# Side-chain swaps in a nanobody against an acyl carrier protein

Target, an acyl carrier protein from Actinomycetes: MTTTGLLDRERLRAIVAEVLDLEPDDVTDDASFIDDLGVDSLMALEIVVVLEKRFGVRFAETELRQVTSLDQAYDLVAAKLR

Starting nanobody, numbered sequentially rather than by antibody convention: QVKLEESGGGLVQAGGSLRLSCAASGSTSSIFTMGWFRQAPGKEREFVADILWINGTTYYADSVKGRFTIYRDNYKNTVYLQMNSLKPEDTAVYYCNARGMENLADYWGQGTQVTVSS

Backbone model:
Amino acid sequence: MTTTGLLDRERLRAIVAEVLDLEPDDVTDDASFIDDLGVDSLMALEIVVVLEKRFGVRFAETELRQVTSLDQAYDLVAAKLR
Amino acid sequence: QVKLEESGGGLVQAGGSLRLSCAASGSTSSIFTMGWFRQAPGKEREFVADILWINGTTYYADSVKGRFTIYRDNYKNTVYLQMNSLKPEDTAVYYCNARGMENLADYWGQGTQVTVSS
Repeated sequence: MTTTGLLDRERLRAIVAEVLDLEPDDVTDDASFIDDLGVDSLMALEIVVVLEKRFGVRFAETELRQVTSLDQAYDLVAAKLR
Repeated sequence: QVKLEESGGGLVQAGGSLRLSCAASGSTSSIFTMGWFRQAPGKEREFVADILWINGTTYYADSVKGRFTIYRDNYKNTVYLQMNSLKPEDTAVYYCNARGMENLADYWGQGTQVTVSS
């Protein structure tokens, strides 16, 4: 059973892909959301708030710029869940 | 800035229902999400439910799914939390929260007490 806060890289990829209306295979680990996947500023904010809700975490204003790729999102969520 | 005013709290017996309201005023065009957190004595504030303003998508904490419903009135910049099948564990101060588009700035209400007696 999956609860809020269970972190799995493929679950994270699926969540991000769903927000971006992309296939999970397109959201590679190091692809830049903005530069490689064409994410605009509103979609970047949506990714952040969706991650907050699905994992039960809150991101500070200074952390927003760190959510730039799947790898960075994973590391940041993992750090919040410890 | 955004100002949030909660209402609708009170005392209710287990199994009962309450509806909380939160009205936003001020720079409301900048709101990205609105929703609810709660804090019981001696515990950390925890997420309850919210709604993305841009598309209306709702999210719920697992502990309230199926019992609580969040919805909005776009014309009044107001969100409501319908709380059904209340349990003593739901006793807390409930805070309205909004996040703004500029750097996800946080706005908080003053809180409304919900007390569920057995």

All structures and binding outcomes here are predictions, with no affinity measurements behind them.

Trial 1. The binder's Leu52 went to Ala in CDR2, and Leu104 to Phe and Asp106 to Asn in CDR3. The starting nanobody had no reliable placement, so their original contacts were unknown. The calculation disfavored the set. The variant was equally unplaced, leaving no structural explanation.

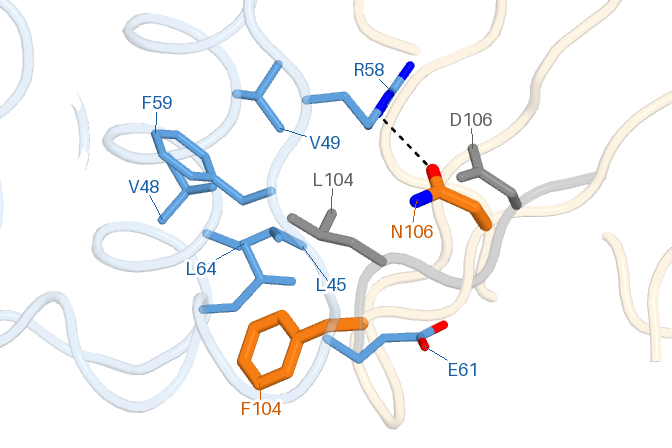
Leu104 to Phe and Asp106 to Asn near target Leu45, Val49 and Arg58, with old side chains gray, new ones orange and target residues blue. Only one of the repeated predictions is pictured each time, with dashes for its possible hydrogen bonds; some don't hold up in repeat predictions, and the text doesn't count them.

Trial 2. Two CDR2 residues, also without known contacts, changed: Ile54 to Trp and Thr57 to Arg. The pair was predicted to boost binding and became the working design. Trp54 lay against target Leu42, while Arg57 formed a salt bridge with target Glu46 and hydrogen-bonded to the target's Val19 backbone. Hydrophobic contact and complementary charge probably anchored the loop together.

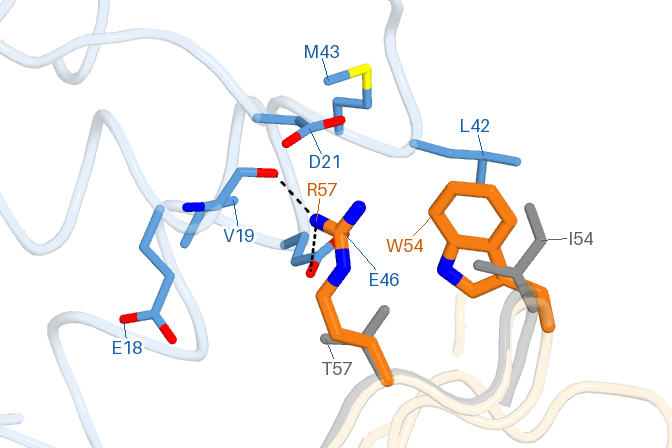
Thr57 to Arg and Ile54 to Trp, with target Val19, Leu42 and Glu46.

Trial 3. Phe32 to Tyr altered a CDR1 ring resting on target Leu45, Glu46 and Val49, while Asp106 to Glu lengthened the salt-bridge partner of target Arg58. These swaps were predicted to destabilize the complex. With no trustworthy pose, neither could be singled out.

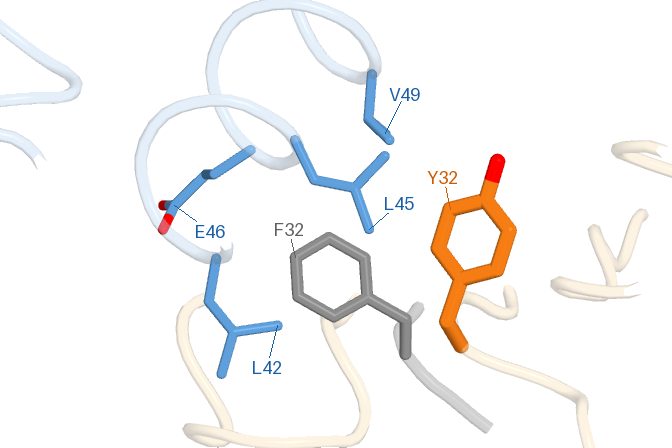
Phe32 to Tyr beside target Leu45, Glu46 and Val49.

Trial 4. Tyr59 to Trp came with Leu104 to Asp. The CDR2 tyrosine had covered target Val19 and Val50 and hydrogen-bonded to target Glu46; the leucine had touched target Leu45, Val48, Val49 and Leu64. Predicted binding diminished, and the placement became uncertain. Tryptophan may have been a poor substitute for tyrosine's smaller ring and hydroxyl.

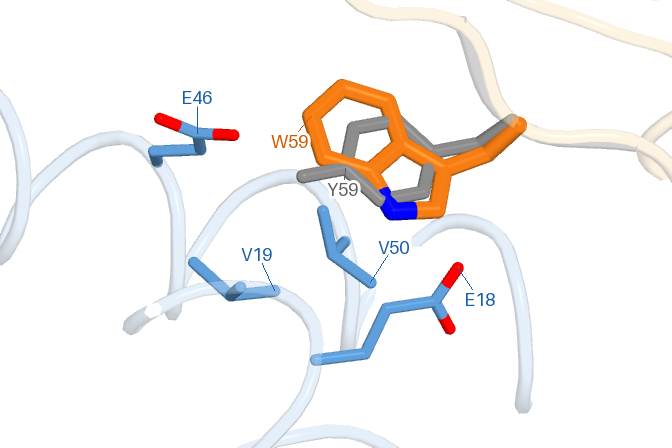
Tyr59 to Trp among target Val19, Glu46 and Val50.

Trial 5. Leu104 to Glu removed that same hydrophobic side chain, and Ala105 to Pro replaced a residue with no consistent contact. The calculation favored the pair, and both were kept. Glu104's backbone hydrogen-bonded to target Arg58, which Pro105 grazed. Target Lys53 traded its salt bridge from Asp50 to Asp106, Trp54 left target Leu42, and Glu102 approached target Glu61. Proline may have stiffened CDR3 in a useful shape.

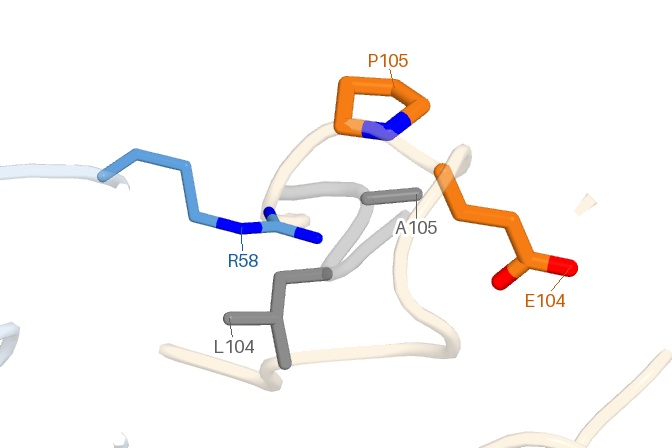
Leu104 to Glu and Ala105 to Pro beside target Arg58.

Trial 6. The swaps were Tyr59 to Ile, Arg99 to Glu and Glu102 to Leu. Tyr59 had spanned target Glu18, Val19, Glu46 and Val50. In CDR3, Arg99 had paired with target Glu52, and Glu102 had touched target Arg58 and Glu61. The trio was predicted to diminish binding sharply, and no dependable pose emerged. Placing an acid opposite target Glu52 plausibly hurt, as did losing the tyrosine.

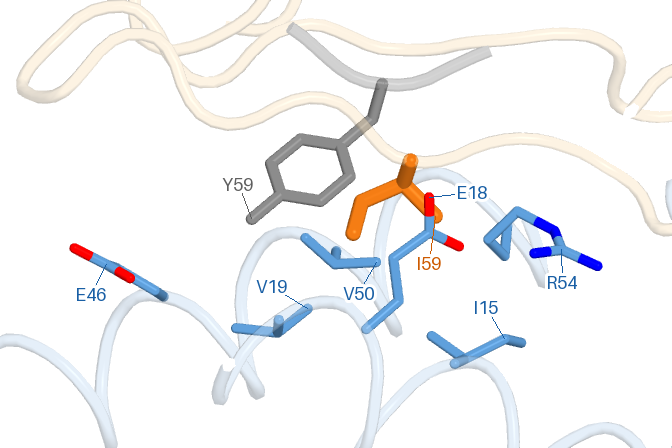
Tyr59 to Ile near target Glu18, Val19, Glu46 and Val50.

Trial 7. Phe32, now touching only target Leu45, went to Leu. Glu102, whose backbone bonded to target Arg58 while its charge sat near target Glu61, went to Gly. The calculation strongly favored the pair, which joined the working design. Leu32 only brushed target Leu45, but Gly102 made backbone hydrogen bonds to both target Arg58 and Glu61. Trp54 regained target Leu42, and Arg57 paired with target Asp21. Glycine likely relieved repulsion and let the loop settle closer.

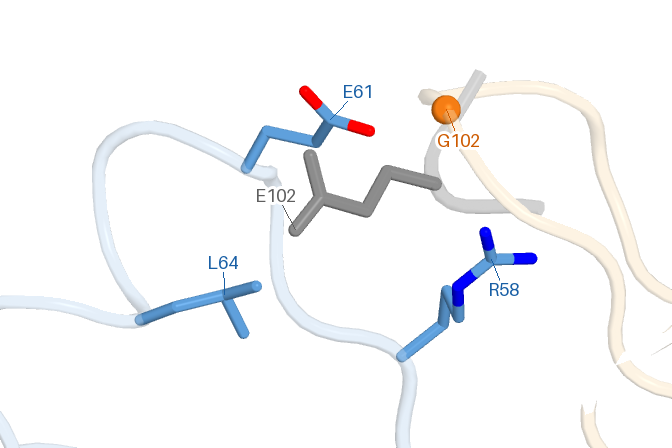
Glu102 to Gly, with target Arg58, Glu61 and Leu64.

Trial 8. Met101 to Asn changed a CDR3 residue skimming target Arg58 and Glu61, and Asp106 to Glu changed one bridging target Lys53 and Arg58. The calculation disfavored this variant. Glu106 kept only the lysine bridge, and Gly102 lost its bond to target Glu61. The longer acid perhaps fitted less well between the two positive groups.

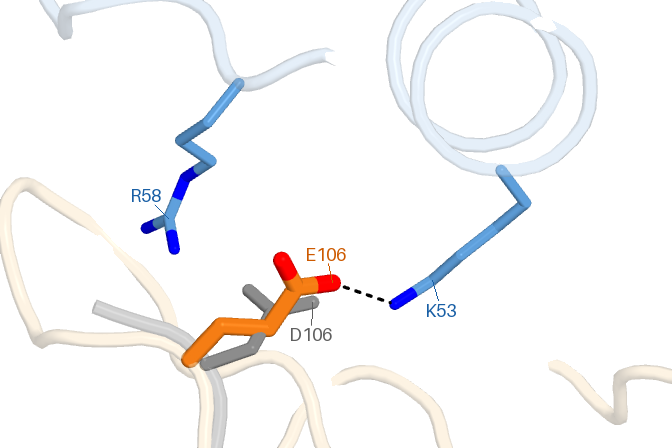
Asp106 to Glu, with target Lys53 and Arg58.

Trial 9. Arg99, salt-bridged to target Glu52, went to Gln, and Gly102, bonded to target Arg58 and Glu61, went to Asp. Together they were predicted to destabilize the complex. Gln99 offered target Glu52 only a hydrogen bond, Asp102 made no lasting contact, and Asn103 and Asp106 each lost a bond. Weaker charge pairing and an acid returning near target Glu61 could both have contributed.

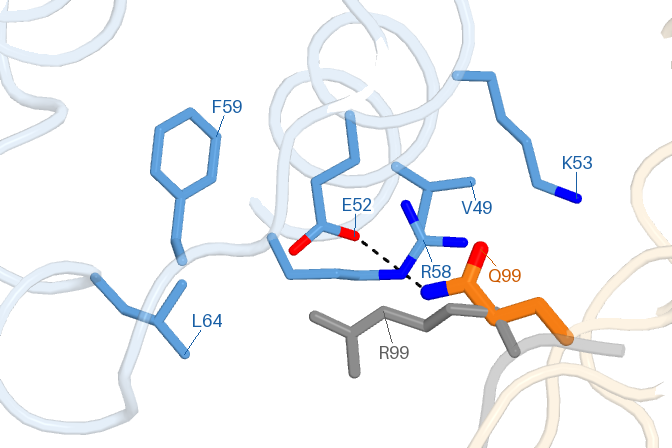
Arg99 to Gln near target Glu52, Lys53 and Arg58.

Trial 10. Leu52 went to Ile, Trp54 to Ile and Pro105 to Asp. The leucine had touched target Glu46, the tryptophan target Leu42, Leu45 and Glu46, and the proline, faintly, target Arg58. Predicted binding diminished greatly. Ile52 and Asp105 kept those contacts, but Ile54 reached only target Leu42, and Gly102 lost its bond to target Glu61. Isoleucine was probably too small to replace the broad indole ring.

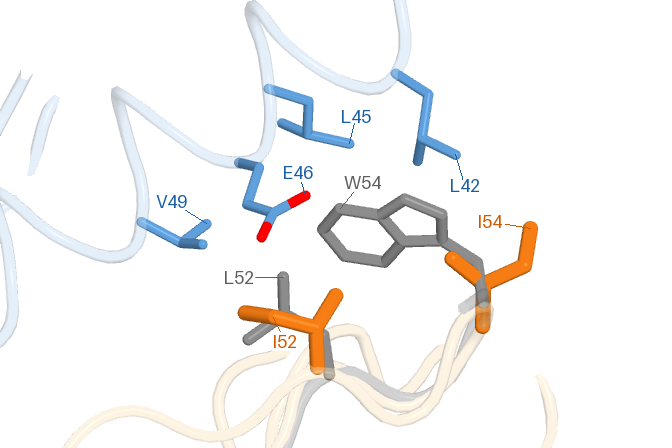
Trp54 to Ile and Leu52 to Ile, with target Leu42, Leu45 and Glu46.

Trial 11. Asp50 to Gln, in CDR2, accompanied Leu52 to Ile and Gly100 to Ala, in CDR3. Asp50 had grazed target Val49 and Lys53, Leu52 had met target Glu46, and Gly100's backbone had bonded to target Arg58. The set was predicted to stabilize the complex and was carried forward. Ile52 and Ala100 preserved their contacts, while Gln50 hydrogen-bonded to the target's Val49 backbone and lay against its Val50 and Lys53. Glutamine's longer reach and hydrogen-donating amide offered the likeliest explanation.

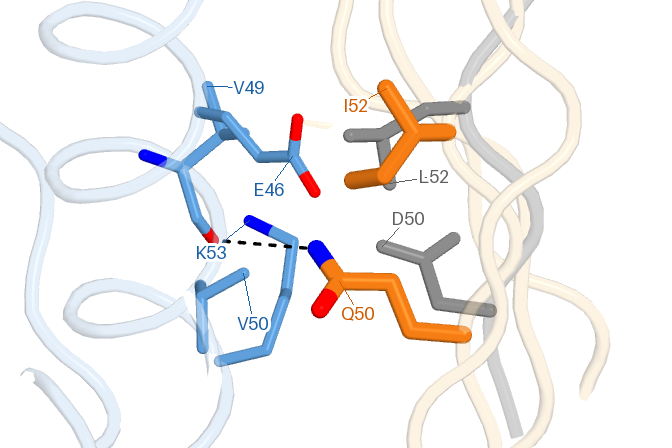
Asp50 to Gln and Leu52 to Ile near target Glu46, Val49, Val50 and Lys53.

Trial 12. Ile52, against target Glu46, reverted to Leu, and Trp54, over target Leu42, Leu45 and Glu46, reverted to Ile. The calculation strongly disfavored the pair and could not place the binder reliably. Earlier working designs had tolerated Leu52, so suspicion fell on losing tryptophan.

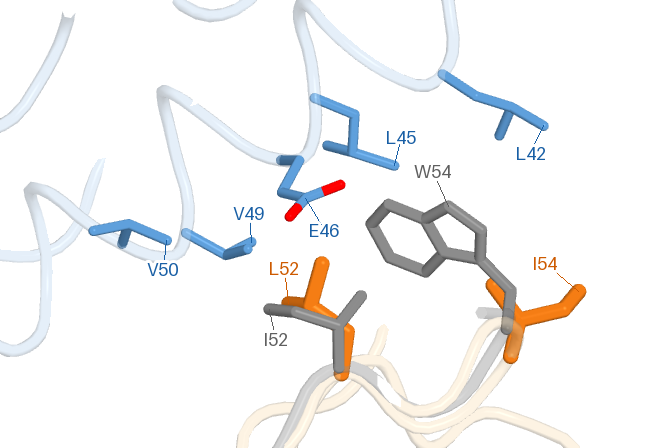
Trp54 to Ile and Ile52 to Leu beside target Leu42, Leu45 and Glu46.

Trial 13. Asn55 to Ser shortened a CDR2 hydrogen-bond partner of target Glu46, while Asp106 to Glu lengthened the partner of target Lys53 and Arg58. A large predicted destabilization followed, with no clear pose. Both polar contacts may have depended on side-chain length.

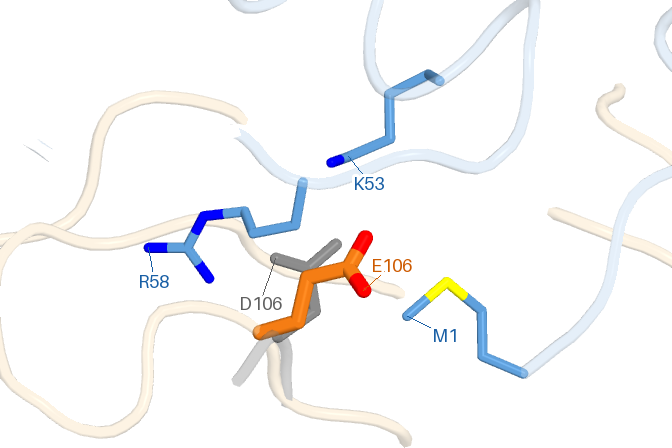
Asp106 to Glu near target Lys53 and Arg58.

Trial 14. In CDR3, Asn97, resting on target Lys53, and Asp106, bridging target Lys53 and Arg58, both went to Leu. This was predicted to diminish binding severely. The pose was unresolved, but leucines presumably left those positive charges poorly compensated.

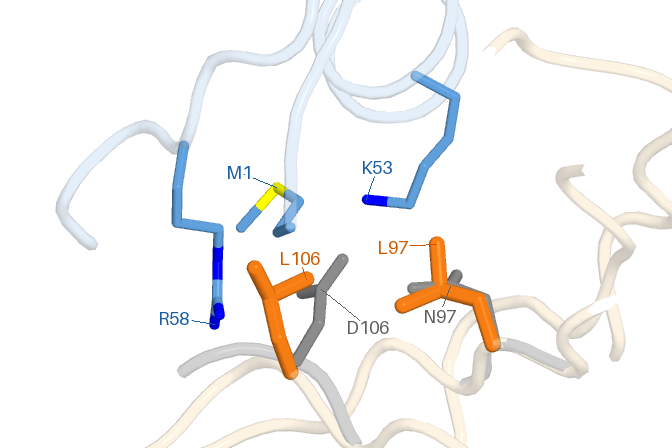
Asp106 to Leu and Asn97 to Leu, with target Lys53 and Arg58.

Trial 15. Asn55 to Arg and Tyr59 to Asn replaced two hydrogen-bond partners of target Glu46, the tyrosine also covering target Glu18, Val19 and Val50. The combination was heavily disfavored by the calculation. Arg55 formed salt bridges with target Asp40 and Glu46, but Asn59 touched only target Val50, and Gln50 and Arg99 lost packing contacts. The added charge pairs apparently could not offset the lost aromatic surface.

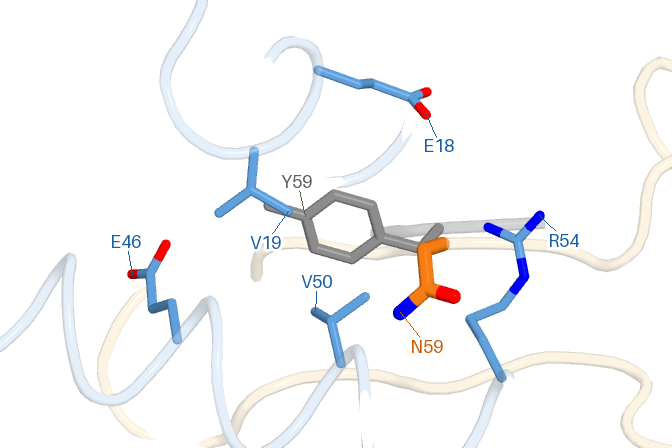
Tyr59 to Asn among target Glu18, Val19, Glu46 and Val50.

Trial 16. Trp54 to Val shrank the residue covering target Leu42, Leu45 and Glu46, and Asp106 to Ile removed the acid facing target Lys53 and Arg58. The complex was predicted to be greatly destabilized, and its geometry was uncertain. Either loss might have been responsible.

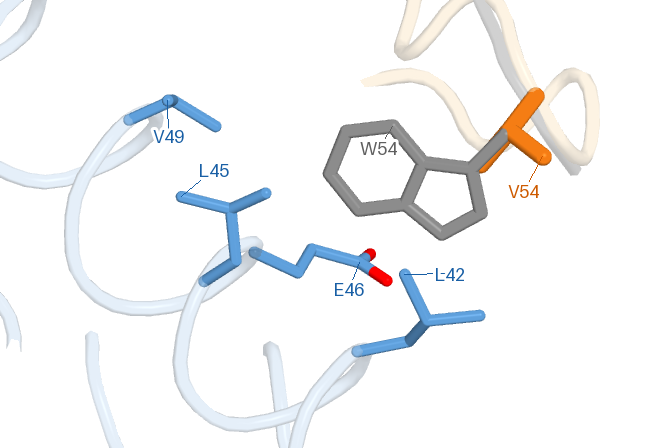
Trp54 to Val beside target Leu42, Leu45 and Glu46.

Trial 17. Arg99 to Trp and Asp106 to Ser removed the salt-bridge partners of target Glu52 and of target Lys53 and Arg58, respectively. Predicted binding diminished steeply. No credible pose remained, suggesting that neutral side chains could not replace this charge network.

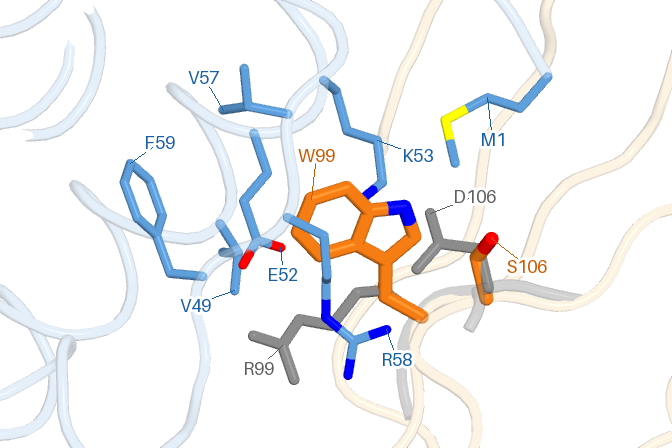
Arg99 to Trp and Asp106 to Ser near target Glu52, Lys53 and Arg58.

The best design came from trial 11 and combined the swaps of trials 2, 5, 7 and 11. The calculation strongly favored it over the start and modelled its interface confidently.

Final sequence: QVKLEESGGGLVQAGGSLRLSCAASGSTSSILTMGWFRQAPGKEREFVAQIIWWNGRTYYADSVKGRFTIYRDNYKNTVYLQMNSLKPEDTAVYYCNARAMGNEPDYWGQGTQVTVSS

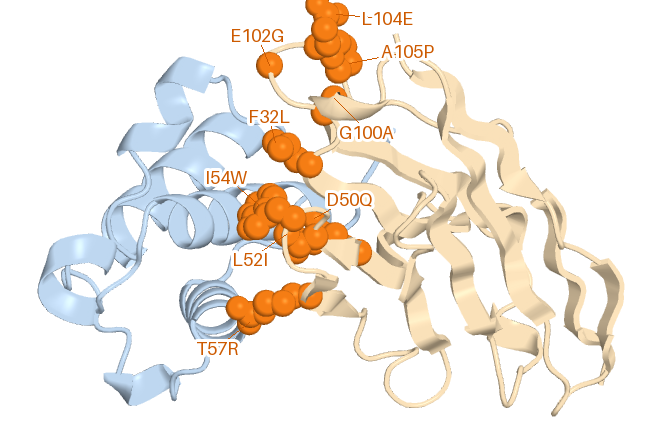
The final complex, with the target pale blue, the binder pale orange and side chains differing from the start as orange spheres.

Because swaps always came in groups, the preferences at individual positions remain inferences. In CDR2, the predictions favor broad aromatics on the target's helical surface: Trp54 over target Leu42 and Leu45, and Tyr59 over target Val19 and Val50. They also favor hydrogen-bond donors, with Asn55, Arg57 and Tyr59 around target Glu46, and Gln50 reaching the target's Val49 backbone. Framework Phe37 and Phe47, never varied, add contact with target Lys53.

In CDR3, the predictions favor a positive Arg99 opposite target Glu52 and a short, negative Asp106 between target Lys53 and Arg58. The backbones of Ala100, Gly102 and Glu104 bond to target Arg58, with glycine also bonding to target Glu61. They disfavor shrinking Trp54, replacing Tyr59, removing Arg99's charge, lengthening or neutralizing Asp106, and placing an acid at position 102 near target Glu61.